User: The target is a nucleotidyltransferase domain-containing protein from a Bacteroidota bacterium. Which site does the binder, a nanobody, address?

Target sequence: MVQQSQIDEIVRILAAECRPEKIILFGSHASGHANEDSDLDLAIVKQTDLPRFKRGREIRRALRSGGRRWAFPMDILVFTPDEMADLSGDPYSLVHEILATGKILYESEQPVRLAAQS

Starting nanobody: QVQLQESGGGLVQAGGSLRLSCAASGNTSFITEMGWYRQAPGKEREFVAGITAGLTDYADSVKGRFTISRDNAKNTVYLQMNSLKPEDTAVYYCAADDFNEDDLYWGQGTQVTVSS

This is the structural model for those sequences.
Amino acid sequence: MVQQSQIDEIVRILAAECRPEKIILFGSHASGHANEDSDLDLAIVKQTDLPRFKRGREIRRALRSGGRRWAFPMDILVFTPDEMADLSGDPYSLVHEILATGKILYESEQPVRLAAQS
Amino acid sequence: QVQLQESGGGLVQAGGSLRLSCAASGNTSFITEMGWYRQAPGKEREFVAGITAGLTDYADSVKGRFTISRDNAKNTVYLQMNSLKPEDTAVYYCAADDFNEDDLYWGQGTQVTVSS
Repeated sequence: MVQQSQIDEIVRILAAECRPEKIILFGSHASGHANEDSDLDLAIVKQTDLPRFKRGREIRRALRSGGRRWAFPMDILVFTPDEMADLSGDPYSLVHEILATGKILYESEQPVRLAAQS
Repeated sequence: QVQLQESGGGLVQAGGSLRLSCAASGNTSFITEMGWYRQAPGKEREFVAGITAGLTDYADSVKGRFTISRDNAKNTVYLQMNSLKPEDTAVYYCAADDFNEDDLYWGQGTQVTVSS
């Protein structure tokens, strides 16, 4: 079973090493229905020019630094802020589900650009 | 370890269609994303399409013509290629991103040849 202290350590590492705008826990661990075989599902919001398929490498390297290994599988999804905004309006998208049921574990200070639409 | 097996390549006339498949086997529980790359002779391998949990991404050169999809029950990803052009001629490689690996897993590739 994934412990809250392990989740907190993951967030600390990612916030320090990857400078995300936001980290969101979703799936069974966010809903409280996780079992010993459940993946830890994380959505990372971060500006990047990389295609979606390549984005996870930086994240995984940070989590494996110092020889760390984790006893549970993780799904790591990386979205840009624009992708999150674009997909949040589709009720059948995974992003809509992440925003509706997920838990924000980390949020950086708001940039001036983020406030421009208000 | 993860093994990727592509299929569905071949020779097709311009304007035609092909459907590529890639089946993943082995220890697949750490795979986070699957997708397709291609490499034409004398060129660098380039991204074509990727899919993560239903979210899709495409290179600009194939957008609107190619569609990636995934059957999670079979650990299989598909690339539907329509309106094929001679410029699409390449070896197409399946790729999988694994949480525990720094590098992608790669298939052996399948040749797609589009004749004019």

Reply: The site spans an arginine-rich helix from R52 to R64, a loop from R69 to P73, and the following strand through F79. Numbering is sequential along each chain, without an antibody scheme. All structures and binding effects here are computed, not measured.

User: Sort the nanobody edits N100A+L104S into one of three bins: stronger binder, weaker binder, or no change.

Reply: Weaker binder, as predicted against the starting sequence, which stays the parent. In CDR3, N100 makes a backbone hydrogen bond to target R64, and L104 rests on target F53. With both shortened, no reliable pose emerges, and neither edit can be singled out.

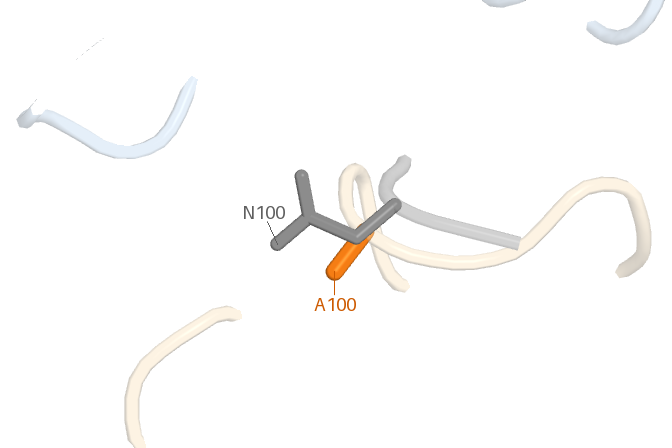
N100A, with no target residue near enough to draw; close-ups show old side chains gray, new ones orange and target residues blue. Throughout, dashed lines are the polar contacts of just the one model drawn; the description keeps to bonds found in a majority of the models.

User: Suppose F30N+L55A were present. Would this nanobody become a poorer binder?

Reply: Yes, it is predicted to be poorer. F30 in CDR1 lies against target P73, and L55 in CDR2 against target R52 and F79. Both edits remove hydrophobic surface, which may explain why the binder's placement becomes uncertain.

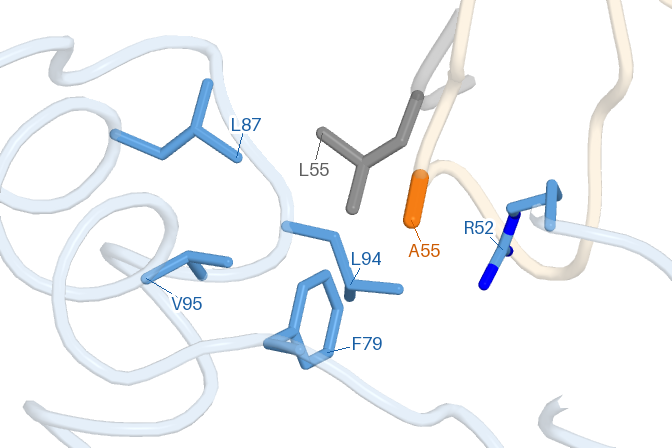
L55A with target R52, F79 and L94.

User: For F99L+D102E, which way does binding move?

Reply: Sharply upward in the prediction, so this design becomes the parent sequence. In CDR3, F99 contacts target R60, L63, M74 and I76. L99 keeps R60 and M74, adds W70, and hydrogen-bonds through its backbone to R64. E102 only grazes target R64, giving up D102's salt bridges to R61 and R64. Binder T32 gains a hydrogen bond to target R60 as binder D98 loses one. Leucine may seat the loop better, though the edits are not separated.

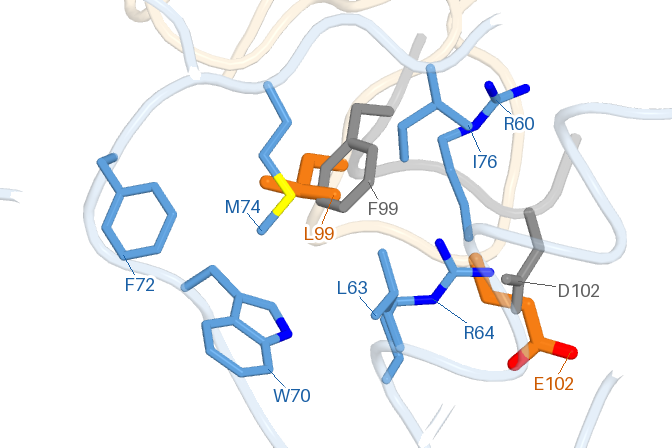
F99L+D102E with target R60, R64, W70 and M74.

User: Tag N100Y+L104W as better, worse or tie.

Reply: Worse, by a wide predicted margin. In the parent sequence, N100 hydrogen-bonds to target R69 and the W70 backbone, while L104 brushes target R57. The large rings may be hard to accommodate, but there is no dependable pose to check.

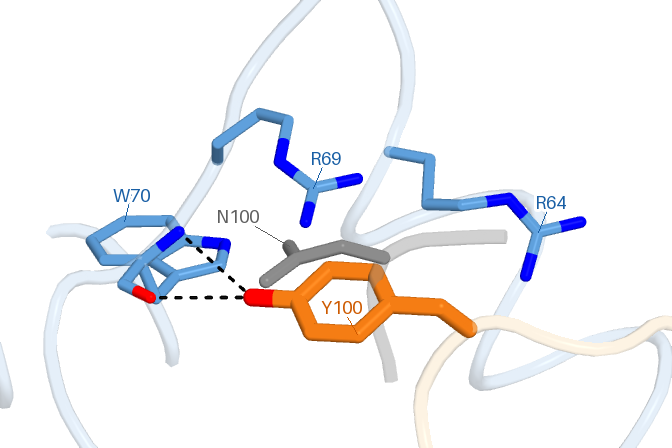
N100Y with target R64, R69 and W70.

User: Predict the effect of A53E+L99Q on complex formation.

Reply: It is predicted to be disfavoured. Binder A53 in CDR2 touches target D75, so glutamate there brings negative charge near both D75 and D39. Q99 hydrogen-bonds to the target backbone at W70, F72 and M74, but gives up leucine's hydrophobic packing. Repulsion and lost packing could each outweigh the new bonds.

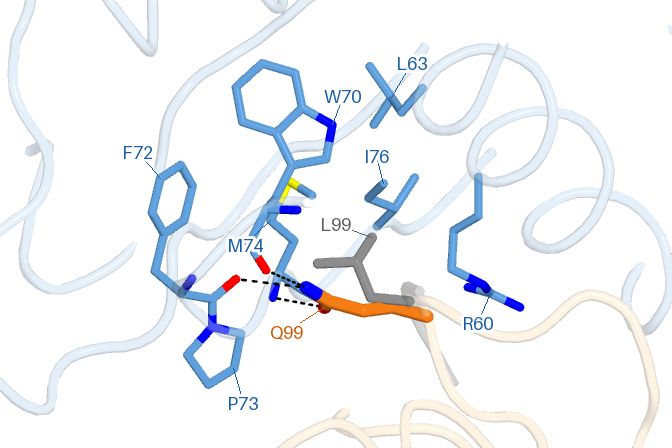
L99Q with target W70, F72, P73 and M74.

User: Is binding preserved, improved or reduced following T32S+D97E?

Reply: Improved, the prediction says, and both edits join the parent sequence. S32 in CDR1 keeps threonine's hydrogen bond to target R60. In CDR3, D97 pairs only with target R60, whereas the longer E97 forms salt bridges to both R57 and R60. Framework Y37 also gains a hydrogen bond to target R57. The extra reach is a plausible cause, though not isolated.

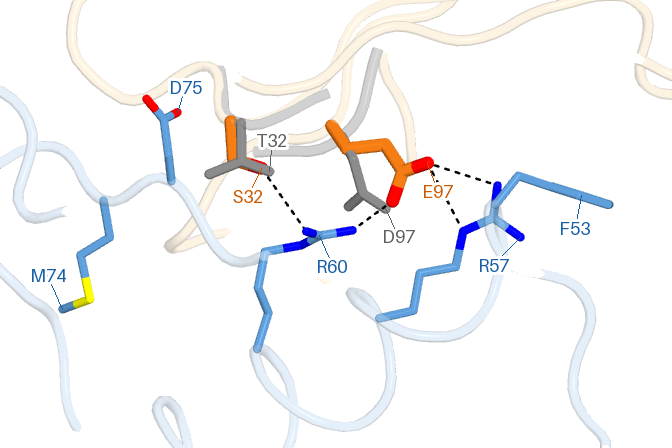
T32S+D97E with target R57 and R60.

User: Where does F30T+E97I fall: stronger, weaker or unchanged?

Reply: Much weaker, by prediction. Threonine removes the ring lying against target A71 and F72, and isoleucine cannot form salt bridges with target R57 and R60. Either loss could explain why the complex has no trustworthy pose.

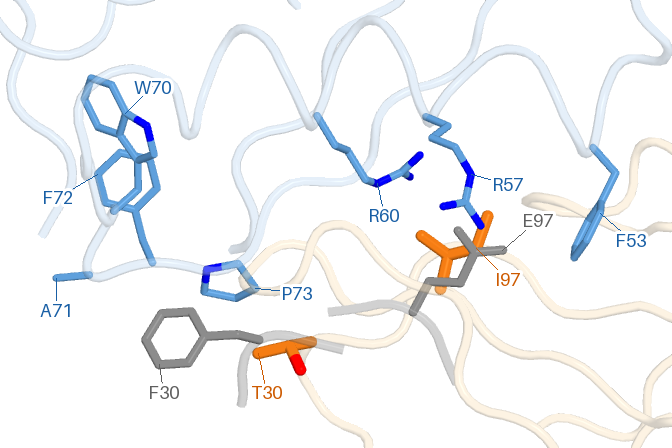
F30T+E97I with target R57, R60, A71 and F72.

User: Would A53K+L104D make a poorer binder?

Reply: Yes, a poorer one is expected. K53 extends beyond alanine's contact with target D75 to touch F26 and form a salt bridge with D41. D104 replaces leucine's packing against target R57 with a salt bridge. However, binder Y37 loses its hydrogen bond to that arginine, and binder E97 its packing. The new charge pairs apparently do not repay the disturbance.

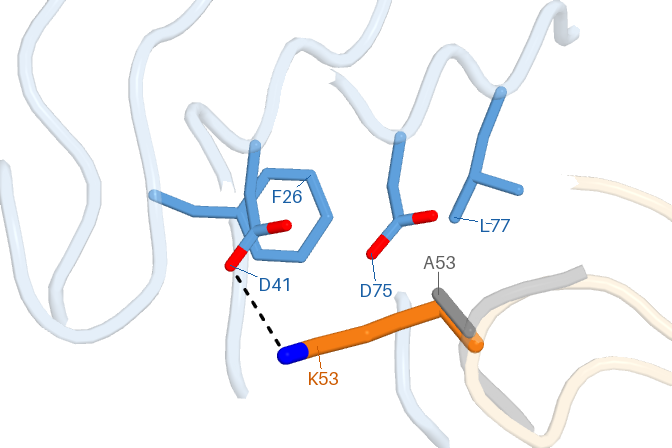
A53K with target F26, D41 and D75.

User: In which direction does S32L+L55A take binding?

Reply: Steeply downward in the prediction, with no credible pose. Leucine at 32 cannot hydrogen-bond to target R60, and alanine at 55 probably falls short of target R52, L77 and F79. Both losses may contribute.

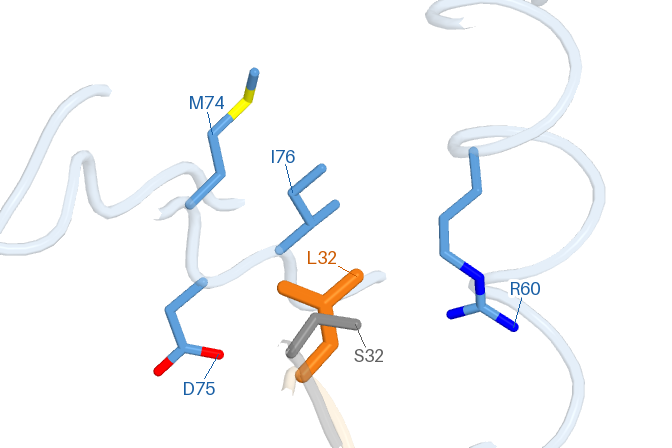
S32L with target R60, M74, D75 and I76.

User: Is S32H alone better, worse or a tie?

Reply: Far worse, as modelled. Histidine abandons serine's hydrogen bond to target R60, instead lying against target D75 and I76 and bonding to the I76 backbone. Binder Y37 and A53 also lose contacts. This single edit suggests that position 32 suits a small hydroxyl side chain.

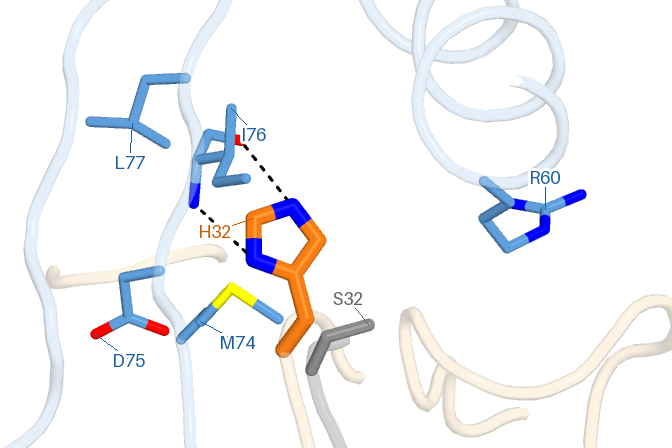
S32H with target R60, D75 and I76.

User: What does L55M+L104K do to complex formation?

Reply: It is predicted to be about unaffected, and the parent sequence stays. M55 keeps leucine's contacts with target L77 and F79, though not R52. K104 puts positive charge beside target R57, and binder S32 and Y37 lose hydrogen bonds. Binder E102 gains a salt bridge to target R57, which may compensate.

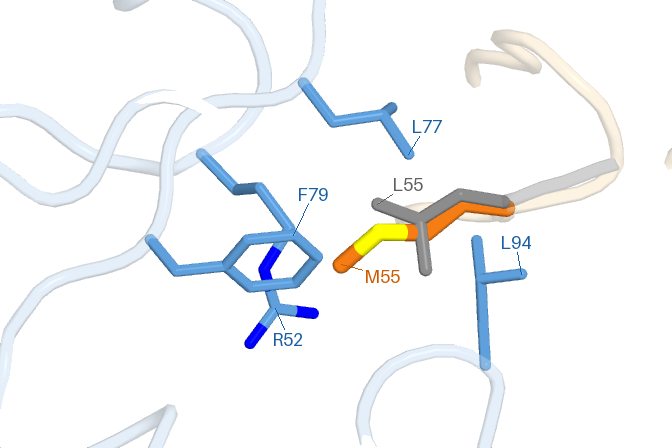
L55M with target R52, L77 and F79.

User: Does S29R preserve, improve or reduce binding?

Reply: It improves predicted binding and is carried into the parent sequence. Serine in CDR1 scarcely reaches target P73. Arginine lies along that proline and hydrogen-bonds to the backbone of target E36 and A71. Its length and hydrogen-bond donors seem to suit these loops, and this edit earns the credit alone.

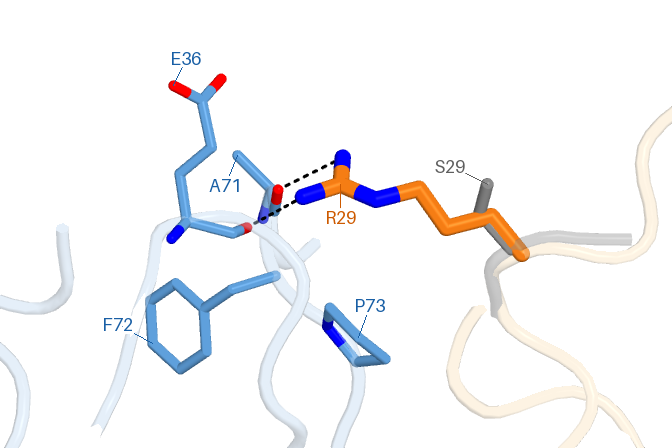
S29R with target E36, A71 and P73.

User: Which bin takes R29Y+E33Q: stronger, weaker or no change?

Reply: Weaker, with a large predicted drop. Tyrosine keeps the contact with target P73 but loses arginine's hydrogen bonds. In CDR1, neutral Q33 gives up E33's salt bridge to target R60 and makes a backbone hydrogen bond to target D75. The pose shifts, and binder S32 also lets go of target R60.

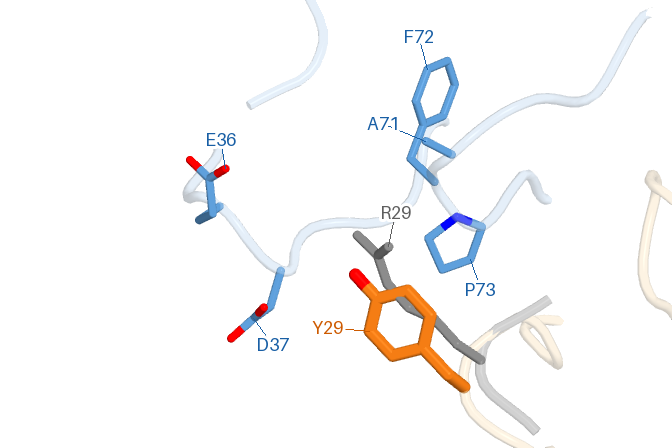
R29Y with target E36, A71 and P73.

User: Suppose F30V were present. Would binding be poorer?

Reply: Yes, far poorer in the prediction. Phenylalanine covers target A71, F72 and P73, while valine makes no lasting contact. Neighbouring binder residues R29 and E33 lose packing too. Being hydrophobic is apparently not enough here without the ring's reach.

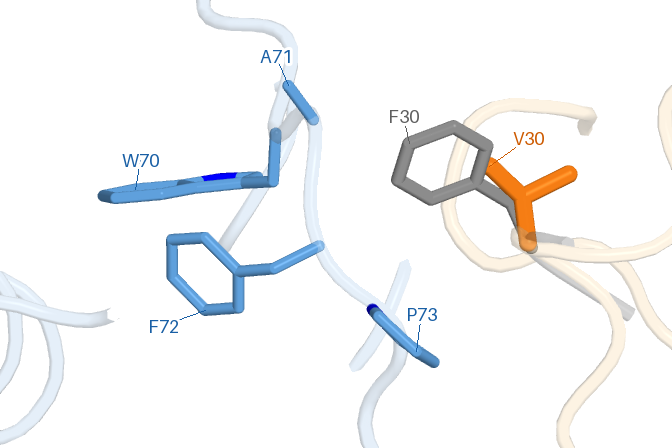
F30V with target A71, F72 and P73.

User: Does S32N+T56I move binding up, down or neither?

Reply: Far down, according to the prediction. Asparagine loses the hydrogen bond to target R60 and only skims M74, D75 and I76, while binder E33 loses its salt bridge to R60. In CDR2, I56 drops threonine's faint contact with target R52. Position 32 is the likelier cause, given S32H.

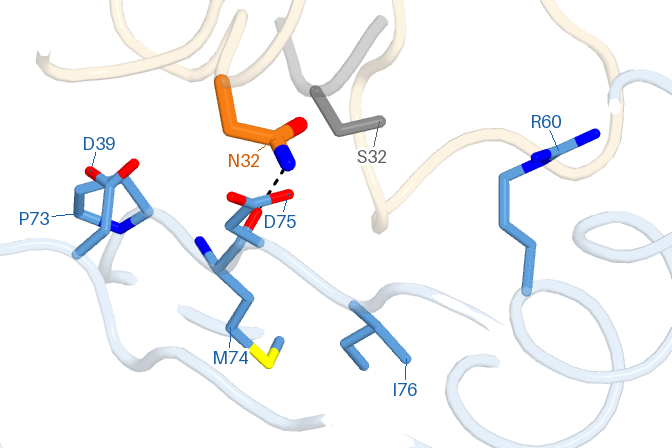
S32N with target R60, M74, D75 and I76.

User: How would you tag R29Y+E97G: better, worse or tie?

Reply: Much worse, as computed. Y29 again touches target P73 without arginine's bonds to E36 and A71. Glycine at 97 has no side chain to pair with target R57 and R60, and binder S32 loses its hydrogen bond as well. Both edits remove polar links, so their shares are unclear.

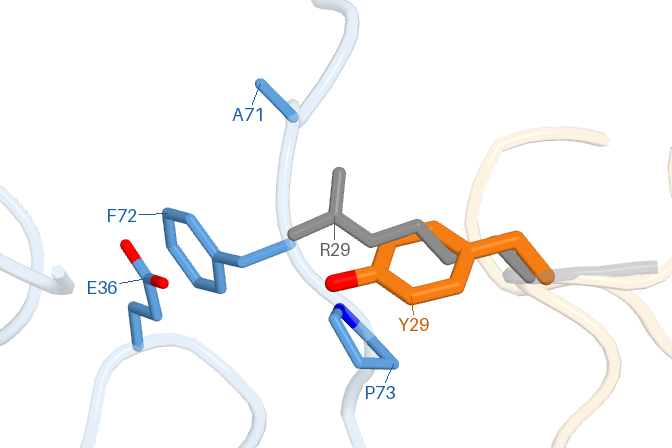
R29Y with target E36, A71 and P73.

User: Does E33G+N100F favour complex formation?

Reply: It is predicted to disfavour it strongly, leaving the pose unresolved. Glycine removes the salt bridge to target R60, and phenylalanine lacks the amide of N100, which hydrogen-bonds to the backbone of target W70. Either could matter.

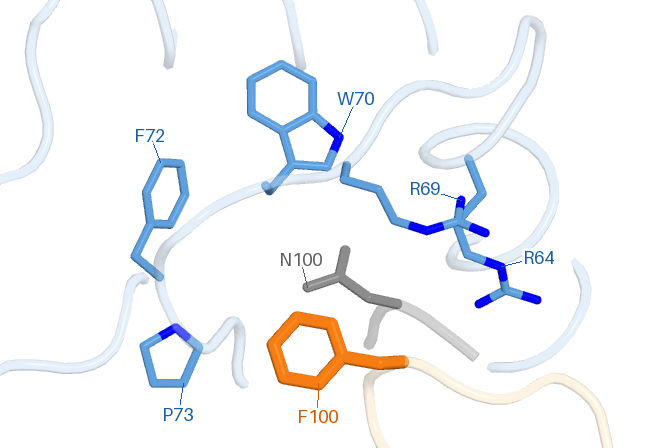
N100F with target R64, R69 and W70.

User: Following A53W+N100M, is binding preserved, improved or reduced?

Reply: Greatly reduced in the prediction. Tryptophan puts a bulky ring where alanine meets target D75, and methionine removes the amide beside target R69 and W70. Crowding and lost hydrogen bonding are plausible, but the pose is too uncertain to show either.

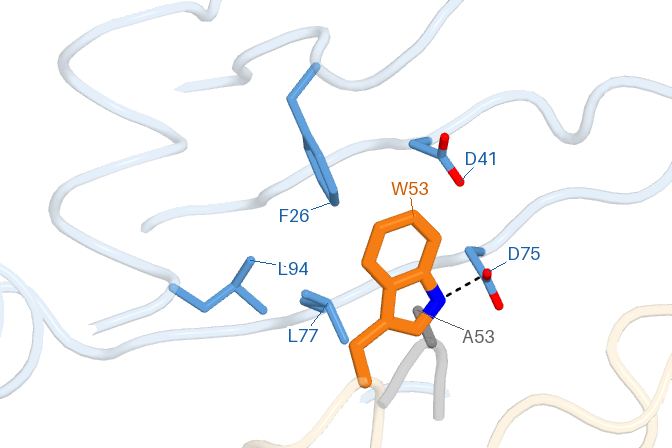
A53W with target F26, D41, D75 and L77.

User: Which design is best overall, and what does this target want?

Reply: The best carries S29R+T32S+D97E+F99L+D102E. It is predicted to bind far better than the start, with a confidently modelled interface.

Final nanobody: QVQLQESGGGLVQAGGSLRLSCAASGNTRFISEMGWYRQAPGKEREFVAGITAGLTDYADSVKGRFTISRDNAKNTVYLQMNSLKPEDTAVYYCAAEDLNEEDLYWGQGTQVTVSS

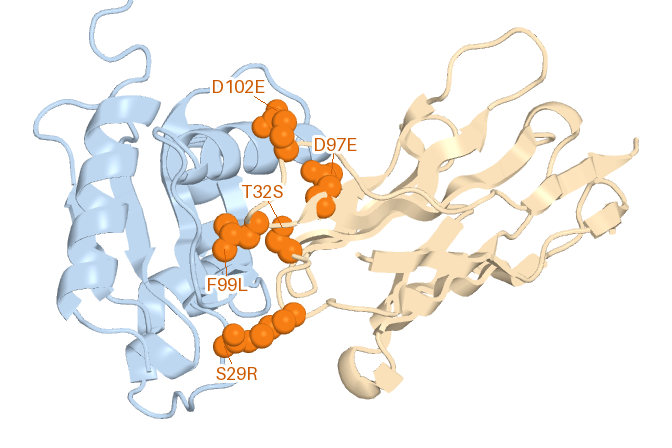
The whole final complex, with the target pale blue, the binder pale orange and side chains differing from the start as orange spheres.

The predictions favor acidic binder residues facing the target's arginines. In the final design, E33 pairs with target R60, E97 with R57 and R60, E101 with R69, and E102 with R61 and R64. Binder position 32 suits a small hydroxyl that reaches target R60.

Against the target's loops, they favor arginine at binder position 29 and phenylalanine at 30, each supported by a single edit. Evidence from paired edits points to leucine at 99 against target W70 and M74, asparagine at 100, alanine at 53, and leucine or methionine at 55 against target L77 and F79.

They argue against shrinking binder F30 or L55, putting larger residues at 32 or 53, removing the charge at 33 or 97, and replacing N100. Extra hydrogen bonds or salt bridges are no guarantee of better predicted binding when existing contacts are given up for them.